Q: The target here is lipoate--protein ligase from an archaeon, and the binder is a nanobody. Residues are numbered sequentially along each chain shown.
Target: MRTITHVYKPKDGKMIRVILALDNGKISKVVFAGDFFIDPPEKIKELENTLNGKGIEEALHLIETLLGEKVNLIGCSIEDFKKALHEAYTKSRA
Starting nanobody: QVQLQESGGGLVQAGGSLRLSCAASGSVYGLLAAGWYRQAPGKEREQVAGIIGGDATDYADSVKGRFTISRDNDTVYLQMNSLKPEDTAVYYCAAVYRRSGYGWGNQEYWGQGTQVTVSS

In silico complex, binder last:
């Protein structure tokens, strides 16, 4: 199992920190941190749990699906979450 | 505000052991992830150990088999065995805790660092 910490700072948004554990190229655990705001607040935990066991392409799609409806994000965008995760994944594979 | 404080650093002979601790000075809730980092003079800071959840750990190749990261509730530890002069550095703790405020993302905190010096 391999862990990595990555920080993505969008130009006009709050940074997103991703702590990512991979097992055989799939997400084993992921934590998102930062000064962003998400409502309802349980959505971030739901996202983190849903990403367990997923490959990167499915994970990026799930971010859109889970954050794309009935979720209020302030300080960052869905695309910021996707870029943060994708960069963390790429860094962990190097 | 939460502040992390490292302790357990100091001077030790090569081959010796030290145990670093990282504790929060304020109220924290739900440690989610943590890491230990070190920076030697003239070098970039590097992660030497990480933990996510209770049991997902990883180590830099330079410390595998010698260092062990662990946690007890919200406190983070680094057991350093078989220390080498090359391990001399300032050691920093970083930890992510569940933020208690409604809607806010989890927060990462950093310690001020503790000096570890390994003499030959």
């Amino acid at each position: 199992m391999r862990t990595i910490t990555h920080v993505y700072k969008p130009k006009d948004g709050k940074m997103i920190r991703v702590i990512l554990a991979l097992d055989n190229g799939k997400i084993s655990k992921v934590v998102f941190a930062g000064d962003f705001f998400i409502d309802p607040p349980e959505k971030i935990k739901e996202l983190e749990n849903t990403l367990n066991g997923k490959g990167i392409e499915e994970a990026l799609h799930l971010i859109e699906t889970l954050l794309g409806e009935k979720v209020n994000l302030i300080g960052c965008s869905i695309e910021d979450f996707k870029k943060a995760l994708h960069e963390a994944y790429t860094k962990s594979r190097a | 505000q939460v502040q992390l404080q490292e302790s357990g650093g100091g001077l030790v002979q090569a081959g010796g052991s030290l145990r670093l601790s990282c504790a929060a000075s304020g109220s924290v809730y739900g440690l989610l992830a943590a890491g230990w980092y070190r920076q030697a003079p003239g070098k970039e800071r590097e992660q030497v150990a990480g933990i996510i959840g209770g049991d997902a750990t990883d180590y830099a190749d330079s410390v595998k088999g010698r260092f062990t990261i662990s946690r007890d509730n919200d406190t983070v530890y680094l057991q350093m065995n078989s220390l080498k002069p090359e391990d001399t550095a300032v050691y920093y703790c970083a930890a992510v805790y569940r933020r208690s405020g409604y809607g806010w993302g989890n927060q990462e905190y950093w310690g001020q660092g503790t000096q570890v010096t390994v003499s030959s």
The target's D35 catches the eye: an acid in a short loop, between G34 and F36, joining two strands. What does the nanobody put there?

A: In the starting model, CDR3 residue R99 forms a salt bridge with D35, and W104 lies against D35, F36 and F37. Around them, the CDR3 backbone pairs with the target's strand edge, G103 to I38, G105 to F36 and N106 to G34. CDR1 and CDR2 cover I19, K29 and V31. All of this is computed: both the structures and the verdicts on binding are model predictions, not measurements.

Q: Take the start as the template. One variant carries L32→I in CDR1 and Y102→F, G105→K and E108→Q in CDR3. What is at stake?

A: L32 rests on the target's V31. Y102 touches F37, D39 and P41 and hydrogen-bonds D39, G105 pairs with F36 through its backbone, and E108 has a salt bridge with R17. The variant is predicted to bind more weakly, so the template stays. The model offers no trustworthy placement for the new side chains, so the contacts can't say which of the four substitutions is to blame.

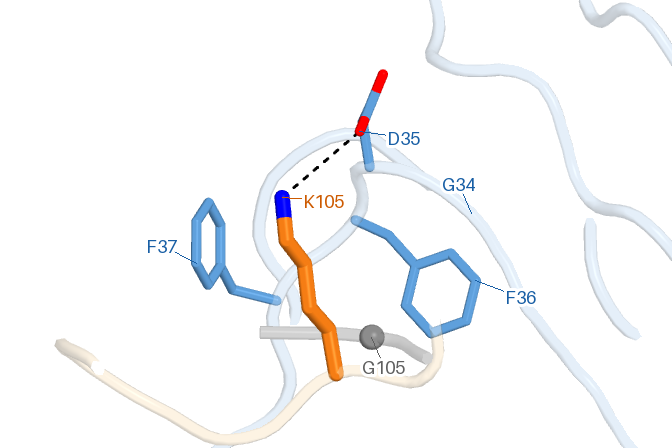
Close-up of G105→K, with the old side chain gray, the new one orange and the target's G34, D35, F36 and F37 blue. Here and below, any dashes link polar atoms that lie close in one sampled model; the discussion ignores those that don't recur across predictions.

Q: What about L32→V, A56→N in CDR2, and G103→I with N106→L in CDR3?

A: A56 touches M1, and G103 pairs with I38 backbone to backbone. N106 is busier: its side chain hydrogen-bonds the backbone of F32, it lies against A33, and its own backbone pairs with G34. Weaker binding is predicted for this variant too, and the template is unchanged. The new pose can't be relied on, but leucine's side chain cannot form N106's hydrogen bond, a likely part of the cost.

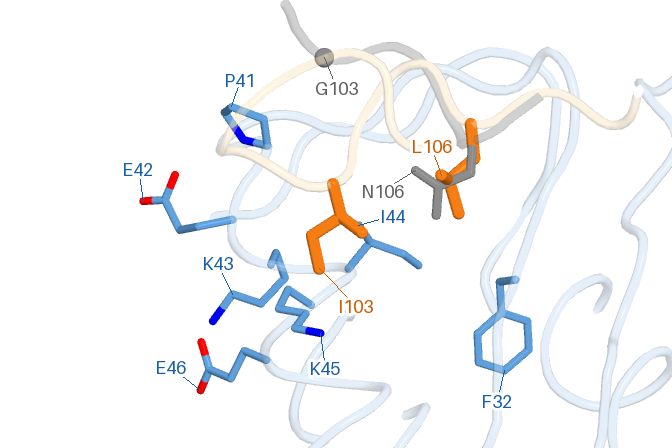
G103→I and N106→L, laid onto the earlier design's pose, near the target's F32, P41, E42, K43, I44, K45 and E46.

Q: Now a smaller set: I52→T in CDR2 and N106→I in CDR3.

A: I52 covers I19, K29 and V31, while N106 holds the strand edge as before. The prediction is again for weaker binding, and neither substitution is kept. No dependable contacts can be read for the variant. Threonine is more polar than isoleucine, which probably suits I19 and V31 less well, and isoleucine at 106 cannot replace the asparagine's hydrogen bond.

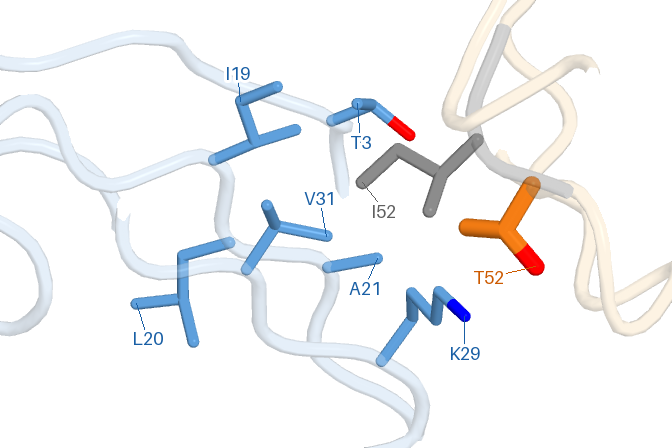
Close-up of I52→T near the target's T3, I19, L20, A21, K29 and V31.

Q: Position 52 could also take something bigger. Consider I52→F with W104→N, N106→P and Q107→E.

A: I52 and N106 have the roles already described. W104 lies on D35, F36 and F37, and Q107 only grazes D35. This variant is predicted to bind more weakly, leaving the template in place. Its pose is too uncertain to interpret in detail. One plausible cost is that proline, like the other residues tried at 106, lacks a side chain able to form the hydrogen bond to F32's backbone.

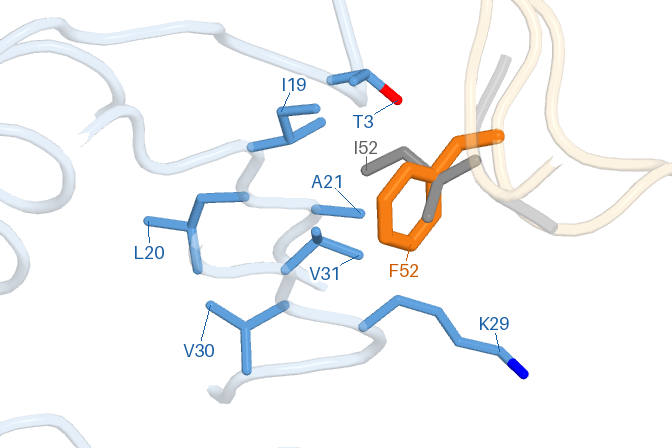
Close-up of I52→F near the target's T3, I19, L20, A21, K29, V30 and V31.

Q: And L32→I, Y102→L, W104→N and N106→F together?

A: These replace the residue on V31, the tyrosine bonded to D39, the tryptophan over D35 and its neighbors, and the asparagine at F32 to G34. Binding is predicted to weaken, and the template holds. Without a credible pose the damage can't be assigned, though phenylalanine at 106 is bulky and has no polar group to offer F32's backbone.

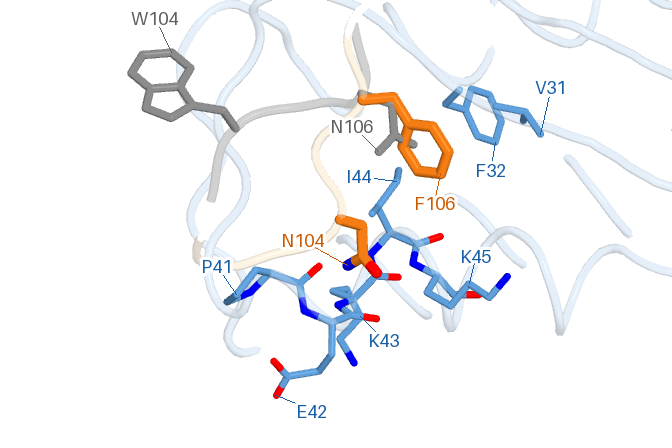
W104→N and N106→F, laid onto the earlier design's pose, near the target's V31, F32, P41, E42, K43, I44 and K45.

Q: At the other end of the site, D58→Y in CDR2 comes with V96→L in CDR3.

A: D58 sits on R2 and T3, and its side chain hydrogen-bonds T3's backbone. V96 touches I19. The variant comes out as a weaker binder by prediction, so both original residues remain. The model doesn't settle on a placement. Tyrosine gives up the aspartate's negative charge beside the basic R2, which may contribute.

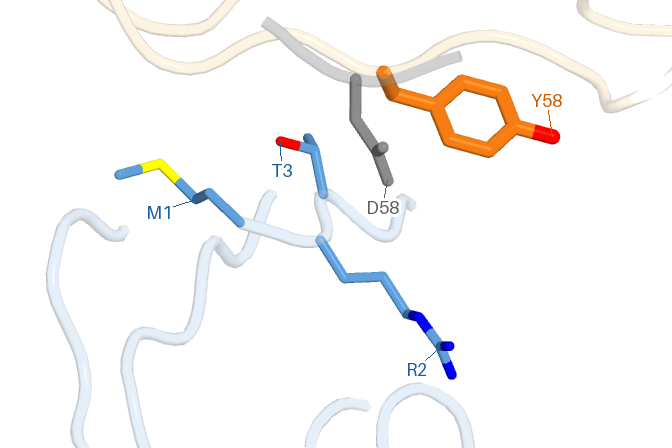
Close-up of D58→Y near the target's M1, R2 and T3.

Q: What if I52→L is paired with W104→R?

A: I52 covers I19, K29 and V31; W104 covers D35, F36 and F37. This variant is predicted to bind more tightly and becomes the template, with both substitutions carried forward. L52 keeps its three old partners and adds T3, L20 and A21, while R104 forms a salt bridge with D35. An arginine facing an acid is a sensible exchange, but the two changes arrive together, so neither can claim the gain.

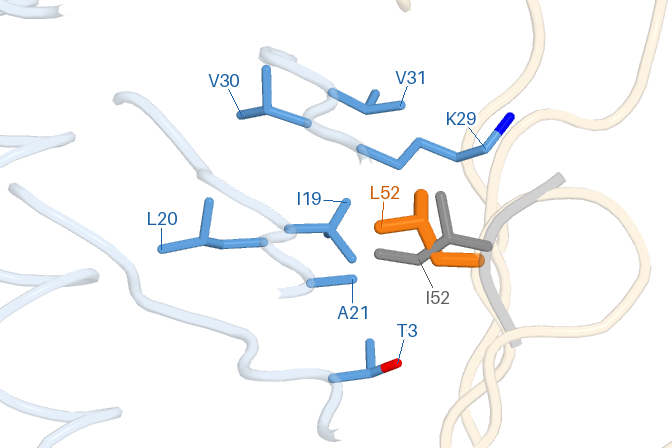
Close-up of I52→L near the target's T3, I19, L20, A21, K29, V30 and V31.

Q: From that template, try A56→I in CDR2 and E108→W in CDR3. The second gives up a salt bridge.

A: It does: E108 pairs with R17. A56 merely brushes M1, T3 and A21. Predicted binding is much tighter, and both substitutions join the template. I56 now rests on M1, A21 and K29, and W108 spreads over T5, R17 and I19. Two hydrogen bonds disappear, Y102 to D39 and G105 to F36. The likely gain is the larger apolar surface buried by the two side chains, whose shares can't be separated.

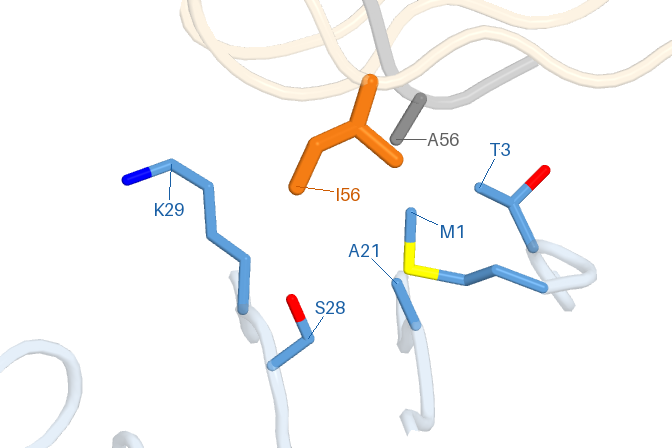
Close-up of A56→I near the target's M1, T3, A21, S28 and K29.

Q: Consider V96→L with N106→S. Serine is at least polar.

A: In this template V96 touches A33, and N106 has added a hydrogen bond to E48 to its contacts with F32, A33 and G34. The variant is predicted to bind much more weakly and is dropped. No reliable pose emerges. Serine is polar but shorter than asparagine, so it may fail to reach the same partners.

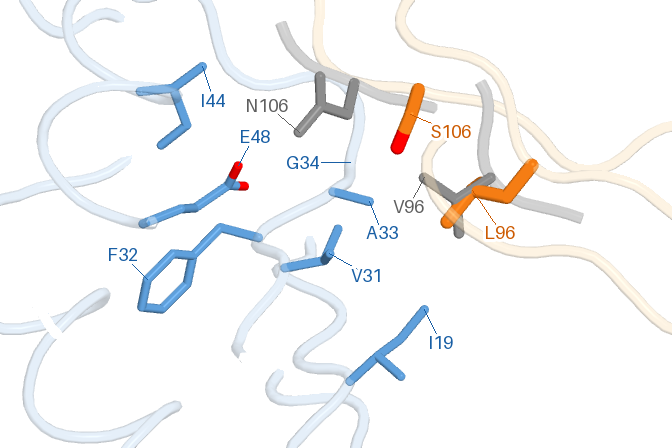
Close-up of V96→L and N106→S near the target's I19, V31, F32, A33, G34, I44 and E48.

Q: G53→H in CDR2, with N106→L?

A: G53 barely meets K29, whereas N106 has the full set of contacts just listed. Much weaker binding is predicted, and the template stands. The model can't place the new residues with confidence. Leucine's lack of hydrogen-bonding groups at 106 is a reasonable suspect, though histidine at 53 isn't cleared.

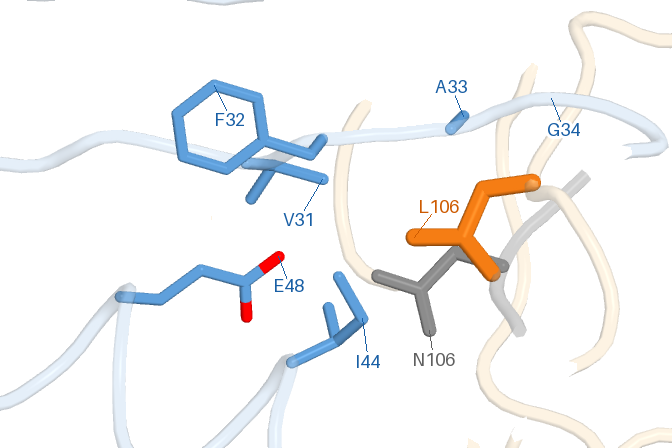
N106→L, laid onto the earlier design's pose, near the target's V31, F32, A33, G34, I44 and E48.

Q: How about I56→P and Y102→H?

A: I56 lies on M1, A21 and K29, and Y102 on F37 and D39. The pair is predicted to bind much more weakly, so neither is kept. P56 just grazes M1, and H102 just grazes F37. D55 and T57 pick up contacts with M1, and T57 with T3, but A33 loses I19, L52 loses V31 and W108 loses T5. Proline is smaller than isoleucine and probably covers less here.

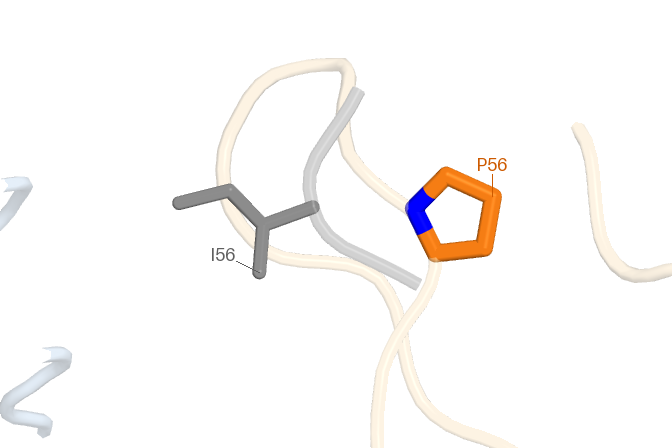
Close-up of I56→P, with the old binder laid onto the new pose and no target residue close enough to be drawn.

Q: A more charged variant: I56→E, G103→K, R104→V and W108→D.

A: I56 and W108 supply apolar cover, G103 pairs with I38's backbone, and R104 now only skims I38 and P41. The variant is predicted to bind far more weakly, and the template is kept. Yet new contacts abound: E56 has a salt bridge with R2 and a hydrogen bond to S28, K103 touches F37, V104 touches F36 and F37, D108 pairs with R17, and V96 reaches I19. Y102 loses D39. Swapping apolar side chains for acids at 56 and 108 probably costs more than the new charge pairs return.

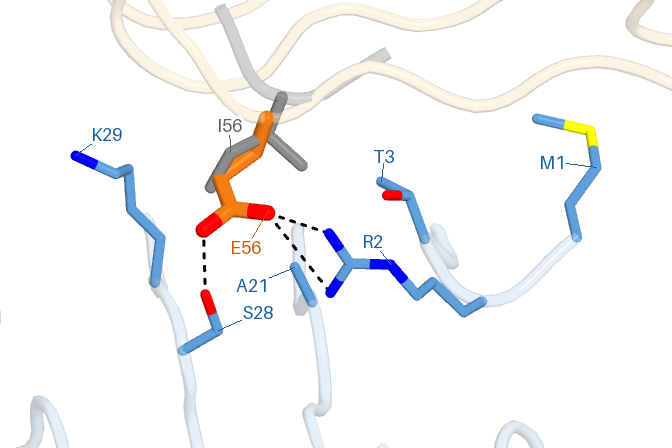
Close-up of I56→E near the target's M1, R2, T3, A21, S28 and K29.

Q: What of Q107→E alongside W108→E?

A: Q107 lightly touches A33, G34 and D35; W108 covers T5, R17 and I19. Predicted binding drops sharply, so the template is untouched. E108 regains the salt bridge with R17, R104 pairs with D35, and G105 bonds F36 again. Against that, A33 leaves I19 and Y102 leaves F37. E107 also places a negative charge near D35, a likely source of repulsion.

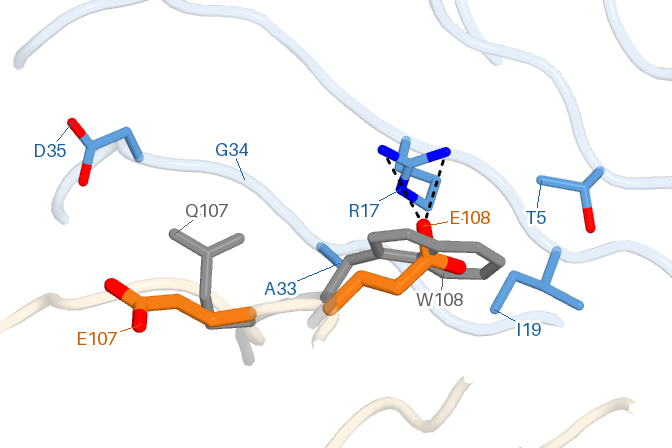
Close-up of Q107→E and W108→E near the target's T5, R17, I19, A33, G34 and D35.

Q: Then A33→V and A34→G in CDR1, with Y102→R and Q107→R in CDR3?

A: A33 rests on I19, A34 has no steady contact with the target, Y102 meets F37 and D39, and Q107 skims A33 to D35. This variant is predicted to bind more tightly, and all four substitutions enter the template. V33 touches both I19 and V31, R102 forms a salt bridge with D39, and R107 forms one with D35. G103's backbone gains a hydrogen bond to D39. Arginines opposite two acids plausibly help, though the four changes aren't tested apart.

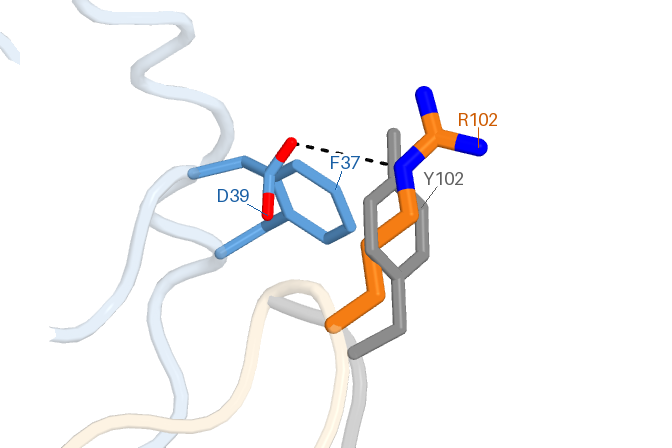
Close-up of Y102→R near the target's F37 and D39.

Q: On this template, D58→L and G103→F?

A: D58 now touches M1 and R2 and hydrogen-bonds R2 and T3. G103's backbone bonds I38 and D39. The variant is predicted to bind much more weakly and goes no further. L58 keeps only T3. F103 gains F37, D39 and I74 and holds its bond to I38, but loses the one to D39. Leucine cannot form the aspartate's hydrogen bonds, a likely part of the loss.

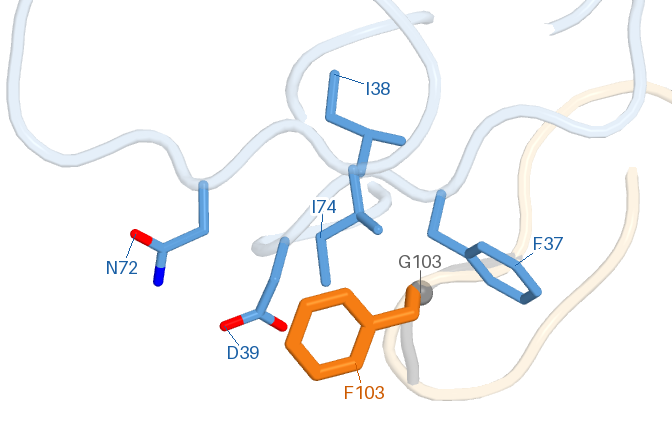
Close-up of G103→F near the target's F37, I38, D39, N72 and I74.

Q: V33→L, R102→K, G103→E and N106→S?

A: V33 covers I19 and V31, R102 pairs with D39, G103 bonds I38 and D39, and N106 links F32, A33, G34 and E48. Much weaker binding is predicted, and the template remains. There is no firm pose to examine. Lysine preserves the positive charge at 102, but glutamate at 103 brings a negative one close to D39, which may work against it.

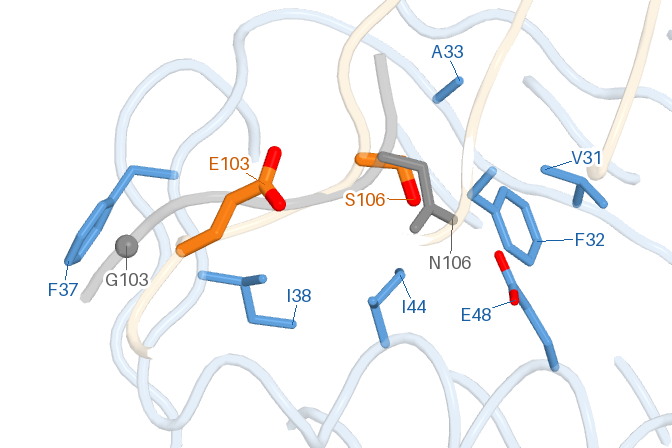
Close-up of G103→E and N106→S near the target's V31, F32, A33, F37, I38, I44 and E48.

Q: A gentler pair: R99→Q and G103→A.

A: R99 has drifted from its original salt bridge and only grazes G34; G103 keeps its two backbone bonds. The variant is predicted to bind more weakly, so the template doesn't change. Q99 finds no steady partner. A103 touches F37 and D39 and keeps the bond to I38, and G105 regains F36. However, R102 loses both its packing and its salt bridge with D39, and that lost charge pair is the likeliest cost.

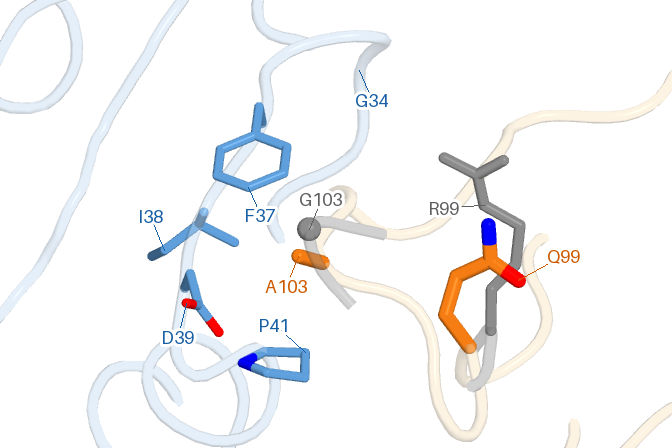
Close-up of R99→Q and G103→A near the target's G34, F37, I38, D39 and P41.

Q: And D58→S, R102→L, G103→L and W108→R?

A: These residues hold M1 to T3, D39, the I38 to D39 edge, and T5, R17 and I19, respectively. The variant is predicted to bind far more weakly and is set aside. Its pose is not dependable. Leucine at 102 has no charge to offer D39, and arginine at 108 would bring a positive charge toward R17; either could hurt.

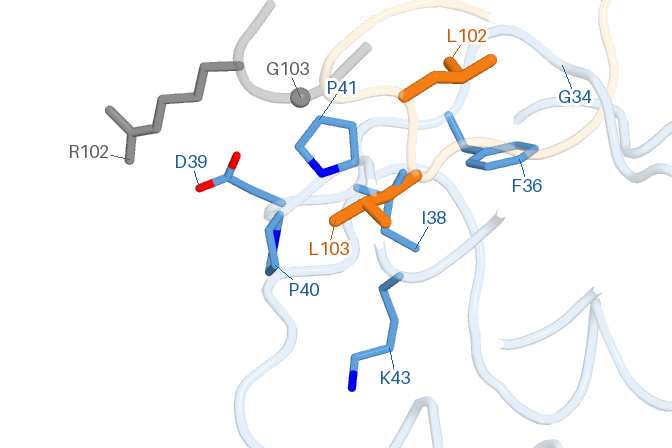
R102→L and G103→L, laid onto the earlier design's pose, near the target's G34, F36, I38, D39, P40, P41 and K43.

Q: So which design ends up best?

A: The template carrying I52→L, W104→R, A56→I, E108→W, A33→V, A34→G, Y102→R and Q107→R. It is predicted to bind much more tightly than the start.
Final nanobody: QVQLQESGGGLVQAGGSLRLSCAASGSVYGLLVGGWYRQAPGKEREQVAGILGGDITDYADSVKGRFTISRDNDTVYLQMNSLKPEDTAVYYCAAVYRRSGRGRGNRWYWGQGTQVTVSS

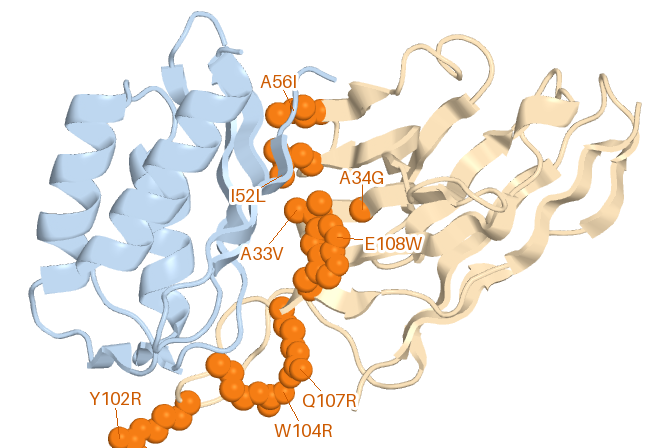
The whole final complex, with the target pale blue, the binder pale orange and the side chains that differ from the start as orange spheres.

Q: What, then, does this target want from a binder?

A: The predictions favor three things. The first is apolar cover over I19, A21, V31 and the flank of K29: leucine at 52, isoleucine at 56, valine at 33 and tryptophan at 108. Threonine or phenylalanine at 52, proline or glutamate at 56, and glutamine, aspartate, glutamate or arginine at 108 all appear in weaker variants.

The second is positive charge facing the acids. R102 pairs with D39, R107 with D35, and R98, never varied, with E48. Acids near D35 or D39 are best avoided. R104 arrives with a gain but has no clear contact in the final model, so its value is uncertain.

The third is an undisturbed strand edge. Asparagine at 106 bonds F32 and E48, and every replacement tried, whether apolar, proline or serine, sits in a weaker variant. Glycine at 103 has the same history, even against alanine. At the far end, aspartate at 58 suits R2 and T3 better than tyrosine, leucine or serine appear to.

One doubt covers all of this: every variant changes at least two residues, so these are consistent patterns, not isolated effects, and whether the final design really binds is unknown.